Interviewer: The target is an N-acetyltransferase domain-containing protein, with this sequence: MLFQKGQLLVRYVIKNDASIISKWLTNPEVLQYYEGRDNPQSVEKVLAHFIHNPNSNEKRCLVEFDEIPIGYIQMYPVDSEWKALYGYEESQNVWGMDQFIGEPIFWGKGIGTKLVQAAITYIMENLGAEAIAMDPKVNNERAISCYEKCGFKKVKILKKHELHEGKLEDCWMVEYKQL

The starting design is a 68-residue minibinder: VLEPFAEMRPETARAIQRLYTSGVLTRREKKALVRAALKFPDIPVREIVDRFSSPEERRKMRRLLGLD

In silico complex, binder last:
Amino acid sequence: MLFQKGQLLVRYVIKNDASIISKWLTNPEVLQYYEGRDNPQSVEKVLAHFIHNPNSNEKRCLVEFDEIPIGYIQMYPVDSEWKALYGYEESQNVWGMDQFIGEPIFWGKGIGTKLVQAAITYIMENLGAEAIAMDPKVNNERAISCYEKCGFKKVKILKKHELHEGKLEDCWMVEYKQL
Amino acid sequence: VLEPFAEMRPETARAIQRLYTSGVLTRREKKALVRAALKFPDIPVREIVDRFSSPEERRKMRRLLGLD
């Protein structure tokens, strides 16, 4: 277990999670917001990318709600090249994260907001981060609204930053900082 | 939009899309690849790939792209 807040528990992914993650990432409703509907993730791709990827310093985690697997979160230290892009000094302890709720029945109930809030606490307090940086696509209004509700602020537009479903999309760089 | 990709060669844009959907890159690596391709529009995709990966990963990506 990495952290728990109320009904939410976040733990490292394990091999046996590959089938549920693949279920989520073969669902077009989920794919339109995360990997793209042109990039369904078979169990084999999930094992390679999310479970057995040895060259990543990402904390790859499953999200449970009342012991039911509902989603995925990854958290990672921002490296030198990305710090330069975002405008941070090399010495700053900055983290990023990406997440999704893979079961649409859990959408629209504030669970995503609670997950982001709990992750902020863990990253800031347990990992000692000075800031958290994220770069959602500009057209992902729900995610941006969620992050702003959690205390993230828009910093700048990153032009043509993400390829999604055959299109280069602009992204907001958003930032959470201790006050 | 393919119009922003017009700033790079069509073969580079197609190679990036293939790498993007292949499952060999993390989300952050995918974004870094696109940024590098836009920054260096005249560099062949194999040279862009060489900047991101270990020798083993580089061989994998080159095979996936048909560059070797």

How does it sit?

Designer: Mostly on its second helix, where R27, R28, K30 and K31 form salt bridges with acidic target residues. Its N-terminal loop and first helix cover the target's L163 and L168. Every structure here, and every gain, loss or tie, is a computational estimate, not a measurement.

Interviewer: Does F5→V/T26→Y make it a weaker binder?

Designer: Not weaker, just equivalent in the prediction, so the starting design remains our reference. The pose shifts. In the binder's loops, V5 meets the target's K159 where F5 covered L163 and L168, and Y26 rests on the target's H49 and N53, which threonine only grazed. The binder's I16 and M8 take over the two leucines, which may compensate.

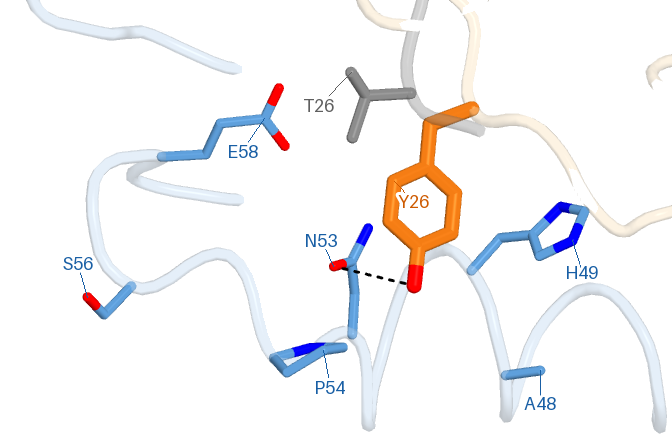
T26→Y near the target's H49 and N53, with the old side chain gray, the new one orange and target residues blue. In every panel, a dashed line is a polar contact in that particular model; some don't hold up in repeat predictions, and the text doesn't count them.

Interviewer: Should the R28→F/R35→K mutant bind worse than the reference?

Designer: Yes, it is predicted to bind worse, with no reliable pose. On helix 2, R28 paired with the target's D79 and lay against Y76 and W82, while R35 touched L85. Phenylalanine cannot form that salt bridge, a plausible cost, though the lysine may contribute too.

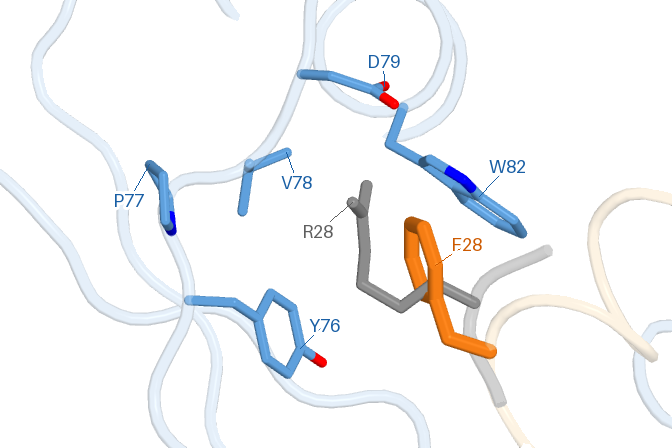
R28→F beside the target's Y76, D79 and W82.

Interviewer: What does Y20→M/V34→N do to complex formation?

Designer: It is predicted to favor it, and this mutant becomes the reference. In helix 1, M20 keeps tyrosine's packing on the target's L163 but gives up its backbone hydrogen bond. In helix 2, N34 trades valine's contact with L168 for hydrogen bonds to the target backbone at K160 and H161. An amide suits exposed backbone, but I cannot credit either replacement separately.

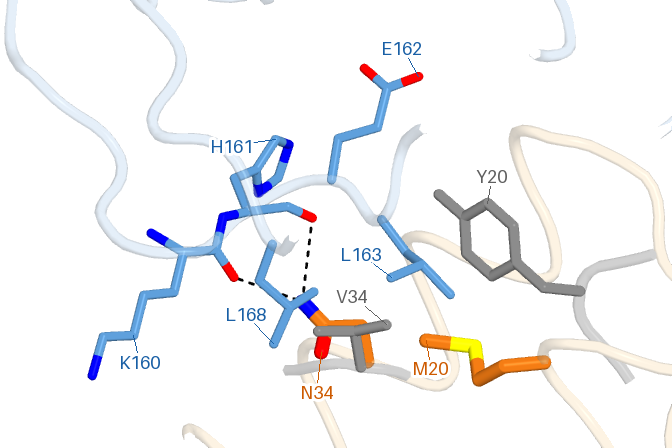
Y20→M/V34→N with the target's K160, H161, L163 and L168.

Interviewer: If we introduce R28→H/E29→L, should we expect an improvement?

Designer: No, expect a steep decline, with no dependable placement on the target. In this reference, R28 pairs with the target's E58 and leans on Y76, while the binder's E29 hardly reaches N53. Histidine is shorter and mostly neutral, so I suspect the lost charge pair, without excluding an effect of leucine.

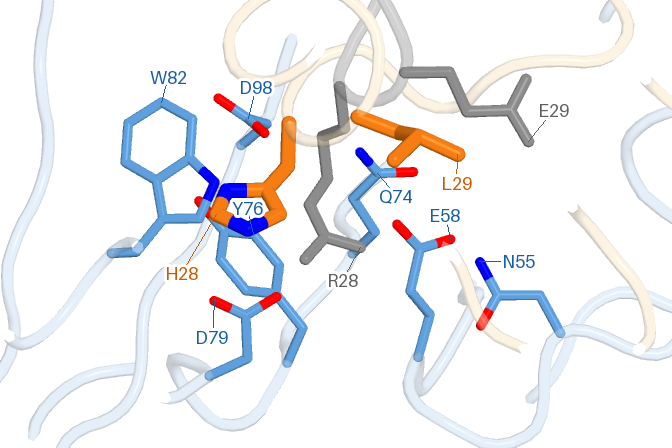
R28→H/E29→L near the target's N55, E58 and Y76.

Interviewer: Does the binder bind better with L25→V?

Designer: No, it is predicted to be far worse, and its position becomes uncertain. L25, in the loop before helix 2, only brushes the target's H49, so its contacts don't explain this. Perhaps leucine helps shape the loop.

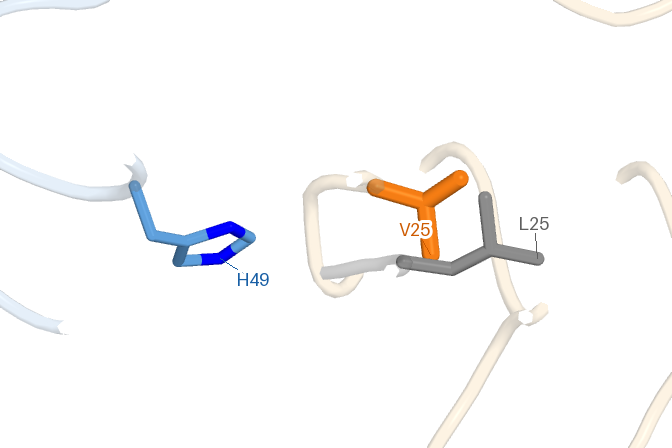
L25→V next to the target's H49.

Interviewer: Does R27→E/E29→D give the target a stronger partner?

Designer: No, a much weaker one by prediction, without a trustworthy pose. R27 on helix 2 bridges to the target's D98 and E162, lies on Y34 and hydrogen-bonds to its backbone. Glutamate would bring negative charge among those acids. That seems likelier to matter than shortening the binder's marginal E29, although the two are not separated.

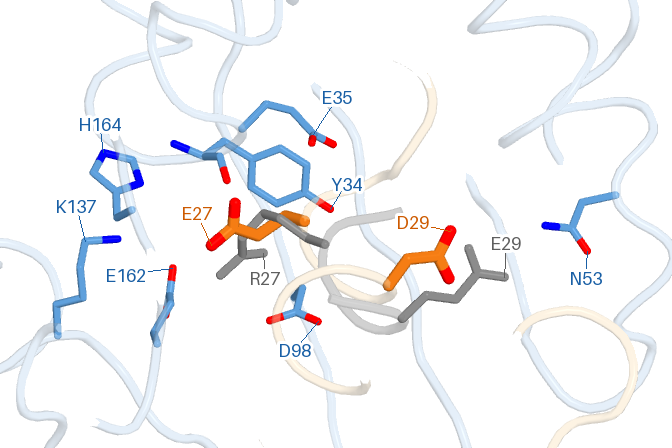
R27→E/E29→D with the target's Y34, N53, D98 and E162.

Interviewer: Does K31→F weaken the binder?

Designer: Yes, predicted binding falls sharply, and no convincing complex emerges. K31, also on helix 2, lays its chain against the target's W82 and offers its charge to D135 and E162. A ring might suit the tryptophan, but would presumably leave the acids unpaired beside a bulky hydrophobic group.

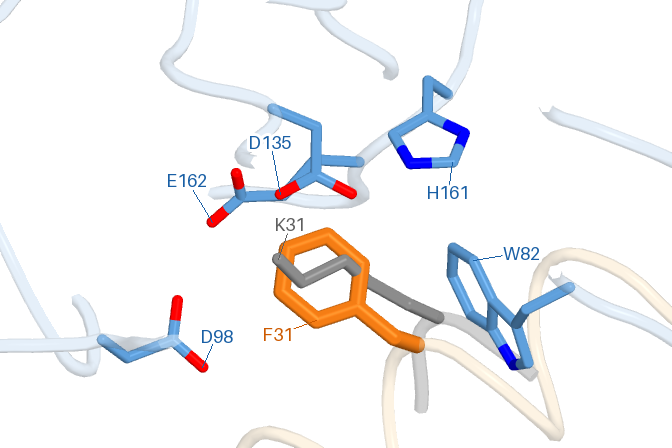
K31→F among the target's W82, D135 and E162.

Interviewer: Should K30→R bind worse than the reference?

Designer: No, it should bind better according to the prediction, so we carry it forward. In the reference, this helix 2 lysine only skims the target's E35 and N39. Arginine makes a salt bridge with E35, probably helped by its longer reach and broad charged tip.

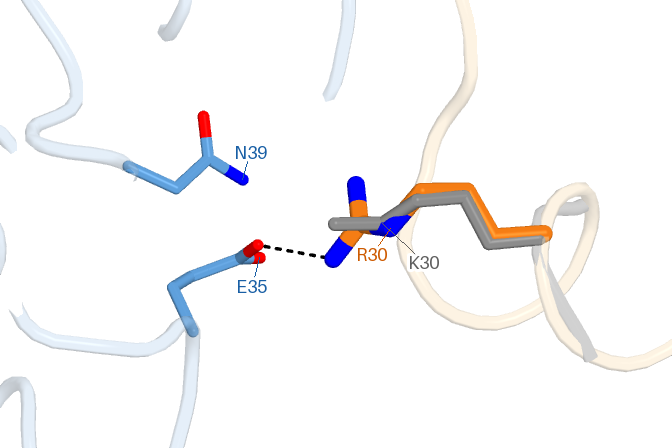
K30→R beside the target's E35 and N39.

Interviewer: How does R35→L affect complex formation?

Designer: It is predicted to leave it about unchanged, and we keep arginine. R35 on helix 2 touches the target's L85. Leucine adds E81 and W82, and the binder's K39 gains a salt bridge with E81. The extra contacts bring no evident benefit, and a charge seems dispensable at this position.

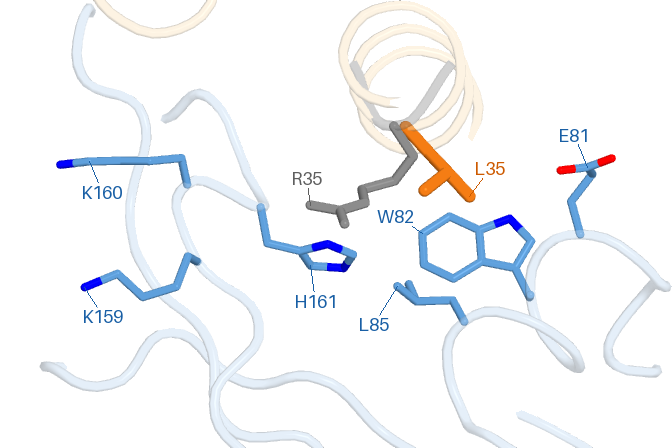
R35→L near the target's E81, W82 and L85.

Interviewer: With L2→F, should we expect the binder to improve?

Designer: No, expect no meaningful change, so the reference stands. L2, in the N-terminal loop, rests on the target's L163. Phenylalanine finds no lasting contact, but the binder's P4 settles onto L163, perhaps filling the same role.

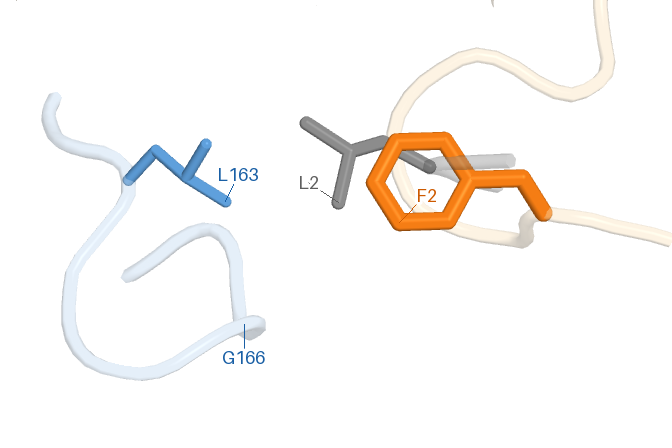
L2→F with the target's L163 and G166.

Interviewer: Is binding better with T26→S?

Designer: No, it is predicted to be worse. The loop threonine sits against the target's H49, whereas serine makes only glancing contact with H49 and N53. Losing the methyl group probably leaves too little side chain to pack there.

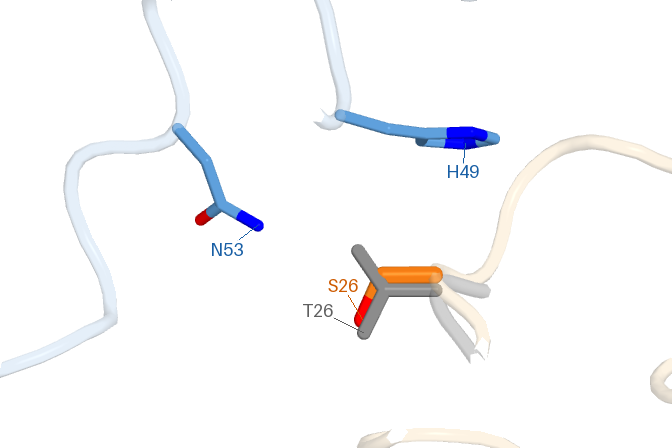
T26→S beside the target's H49 and N53.

Interviewer: Does G23→L/E57→N make a stronger partner for the target?

Designer: No, the prediction is a far weaker one, with no credible pose. The binder's G23, in the loop after helix 1, scarcely meets the target's K45 and H49, and its E57 in helix 4 has no consistent contact. Contacts offer little explanation. The turn may need glycine's flexibility, but either replacement could be responsible.

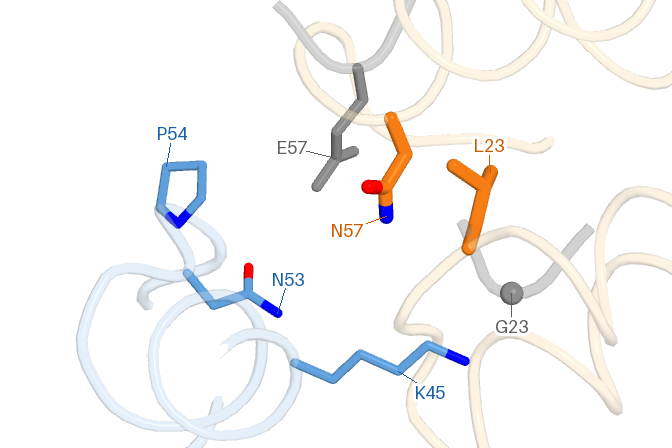
G23→L/E57→N near the target's K45, N53 and P54.

Interviewer: Is the T26→D mutant a weaker binder?

Designer: Not weaker, about equal as modelled, and threonine stays. Aspartate retains the packing on the target's H49 and adds a salt bridge to R60, for no net gain. Tyrosine also kept H49 in a mutant that tied, while serine loosened it, so that packing seems to be what counts here.

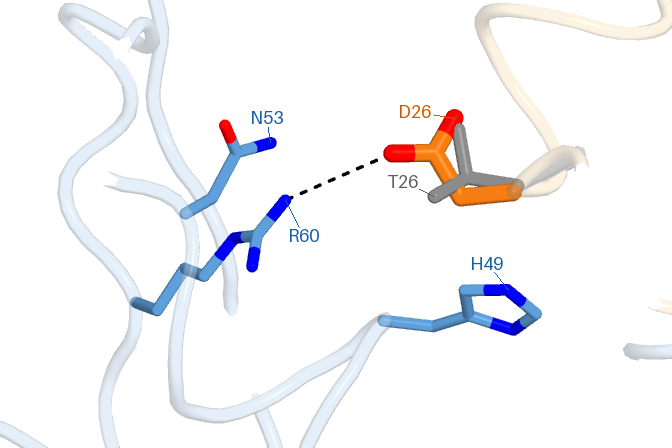
T26→D with the target's H49, N53 and R60.

Interviewer: Should A36→I bind worse than the reference?

Designer: No, it is predicted to bind far better, and it becomes the new reference. Neither alanine nor isoleucine at this helix 2 position keeps any contact with the target. Elsewhere, the binder's S53 gains a hydrogen bond to the target's D79, R35 moves from L85 to E81, and L2 leaves L163. Isoleucine may improve packing within the binder and so adjust its binding face, but that is inference.

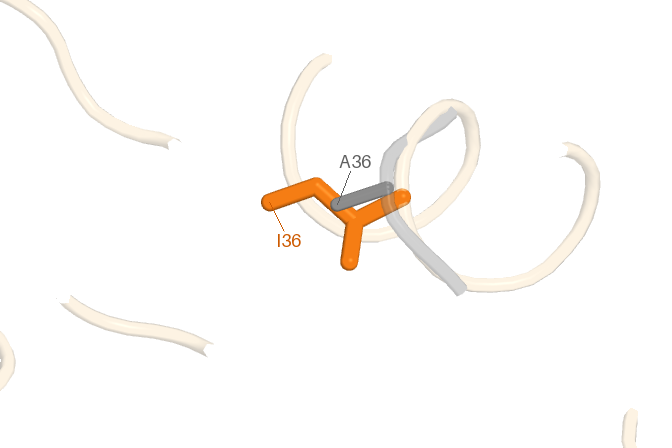
A36→I, with no target residue close enough to be drawn.

Interviewer: What is the effect of A32→L on complex formation?

Designer: It is predicted to be strongly disfavored. Alanine on helix 2 just grazes the target's W82, and leucine makes little more of W82 or E81. Meanwhile the binder's R35 slips from those residues to L85, and R27 loses its packing on the target's Y34. The added bulk may disturb how the helix sits.

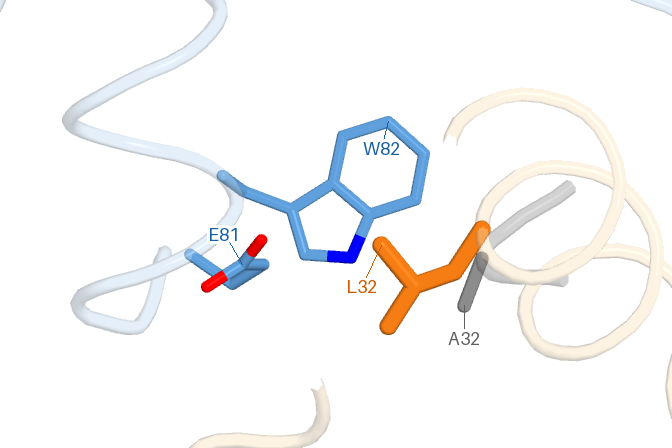
A32→L beside the target's E81 and W82.

Interviewer: If we introduce F5→V/M20→F, should the binder improve?

Designer: No, expect a large decline. F20 still lies on the target's L163, as methionine did, but V5 gives up L163 and hardly touches L168. The binder's P4 also loses L168, and S53 its hydrogen bond to D79. Thinner cover on the leucines may be the cost. Still, F5→V appeared earlier in a mutant that tied, so I can't blame it alone.

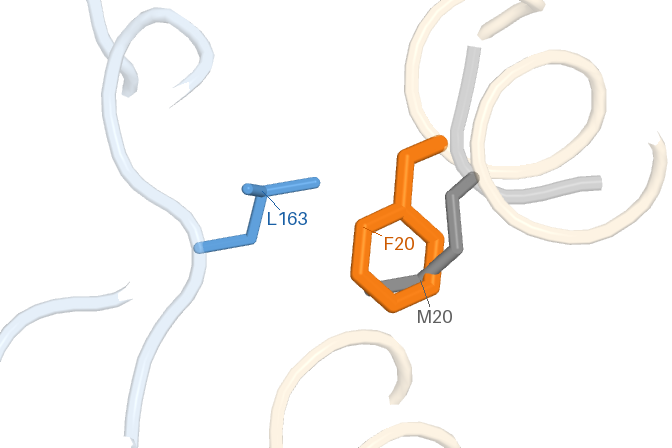
M20→F against the target's L163.

Interviewer: Does it bind better with K31→I/A32→M?

Designer: No, worse in the prediction. I31 packs against the target's W82, H161 and E162 but cannot keep lysine's salt bridges with D135 and E162. M32 reaches E81 and W82 more fully than alanine, and the binder's R27 picks up D135 while leaving Y34. Added packing apparently fails to repay the lost charge, although methionine's bulk could also contribute.

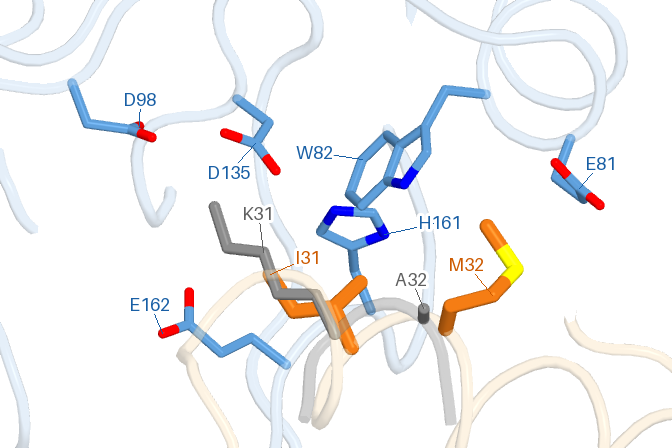
K31→I/A32→M among the target's E81, W82, D135 and E162.

Interviewer: Which design is best overall?

Designer: The one carrying Y20→M/K30→R/V34→N/A36→I. It is predicted to bind far better than the start, with a confidently modelled interface. Its sequence is: VLEPFAEMRPETARAIQRLMTSGVLTRRERKALNRIALKFPDIPVREIVDRFSSPEERRKMRRLLGLD

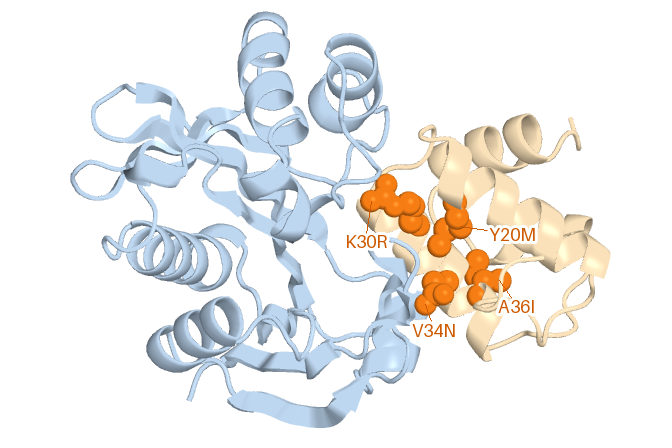
The whole final complex, with the target pale blue, the binder pale orange and side chains that differ from the start as orange spheres.

Interviewer: What does this target want from a binder?

Designer: The predictions favor a helix presenting long, positive side chains to its acids: the binder's R27 to the target's D98 and E162, R28 to E58, R30 to E35, and K31 to D135 and E162. Around that, they favor hydrophobic cover for the target's L163 and L168 from P4, F5 and M20, and enough side chain at binder position 26 to pack on H49. An amide at 34, which came in together with M20, suits the target's backbone at K160 and H161. Isoleucine is favored at 36 despite making no steady target contact, while positions 2 and 35 allow some variation.

They argue against removing the positive charge at binder positions 27, 28 or 31, enlarging A32, or trimming L25 to valine or T26 to serine. Replacing G23 is also suspect, though that evidence, like the evidence for 27 and 28, comes only from paired replacements.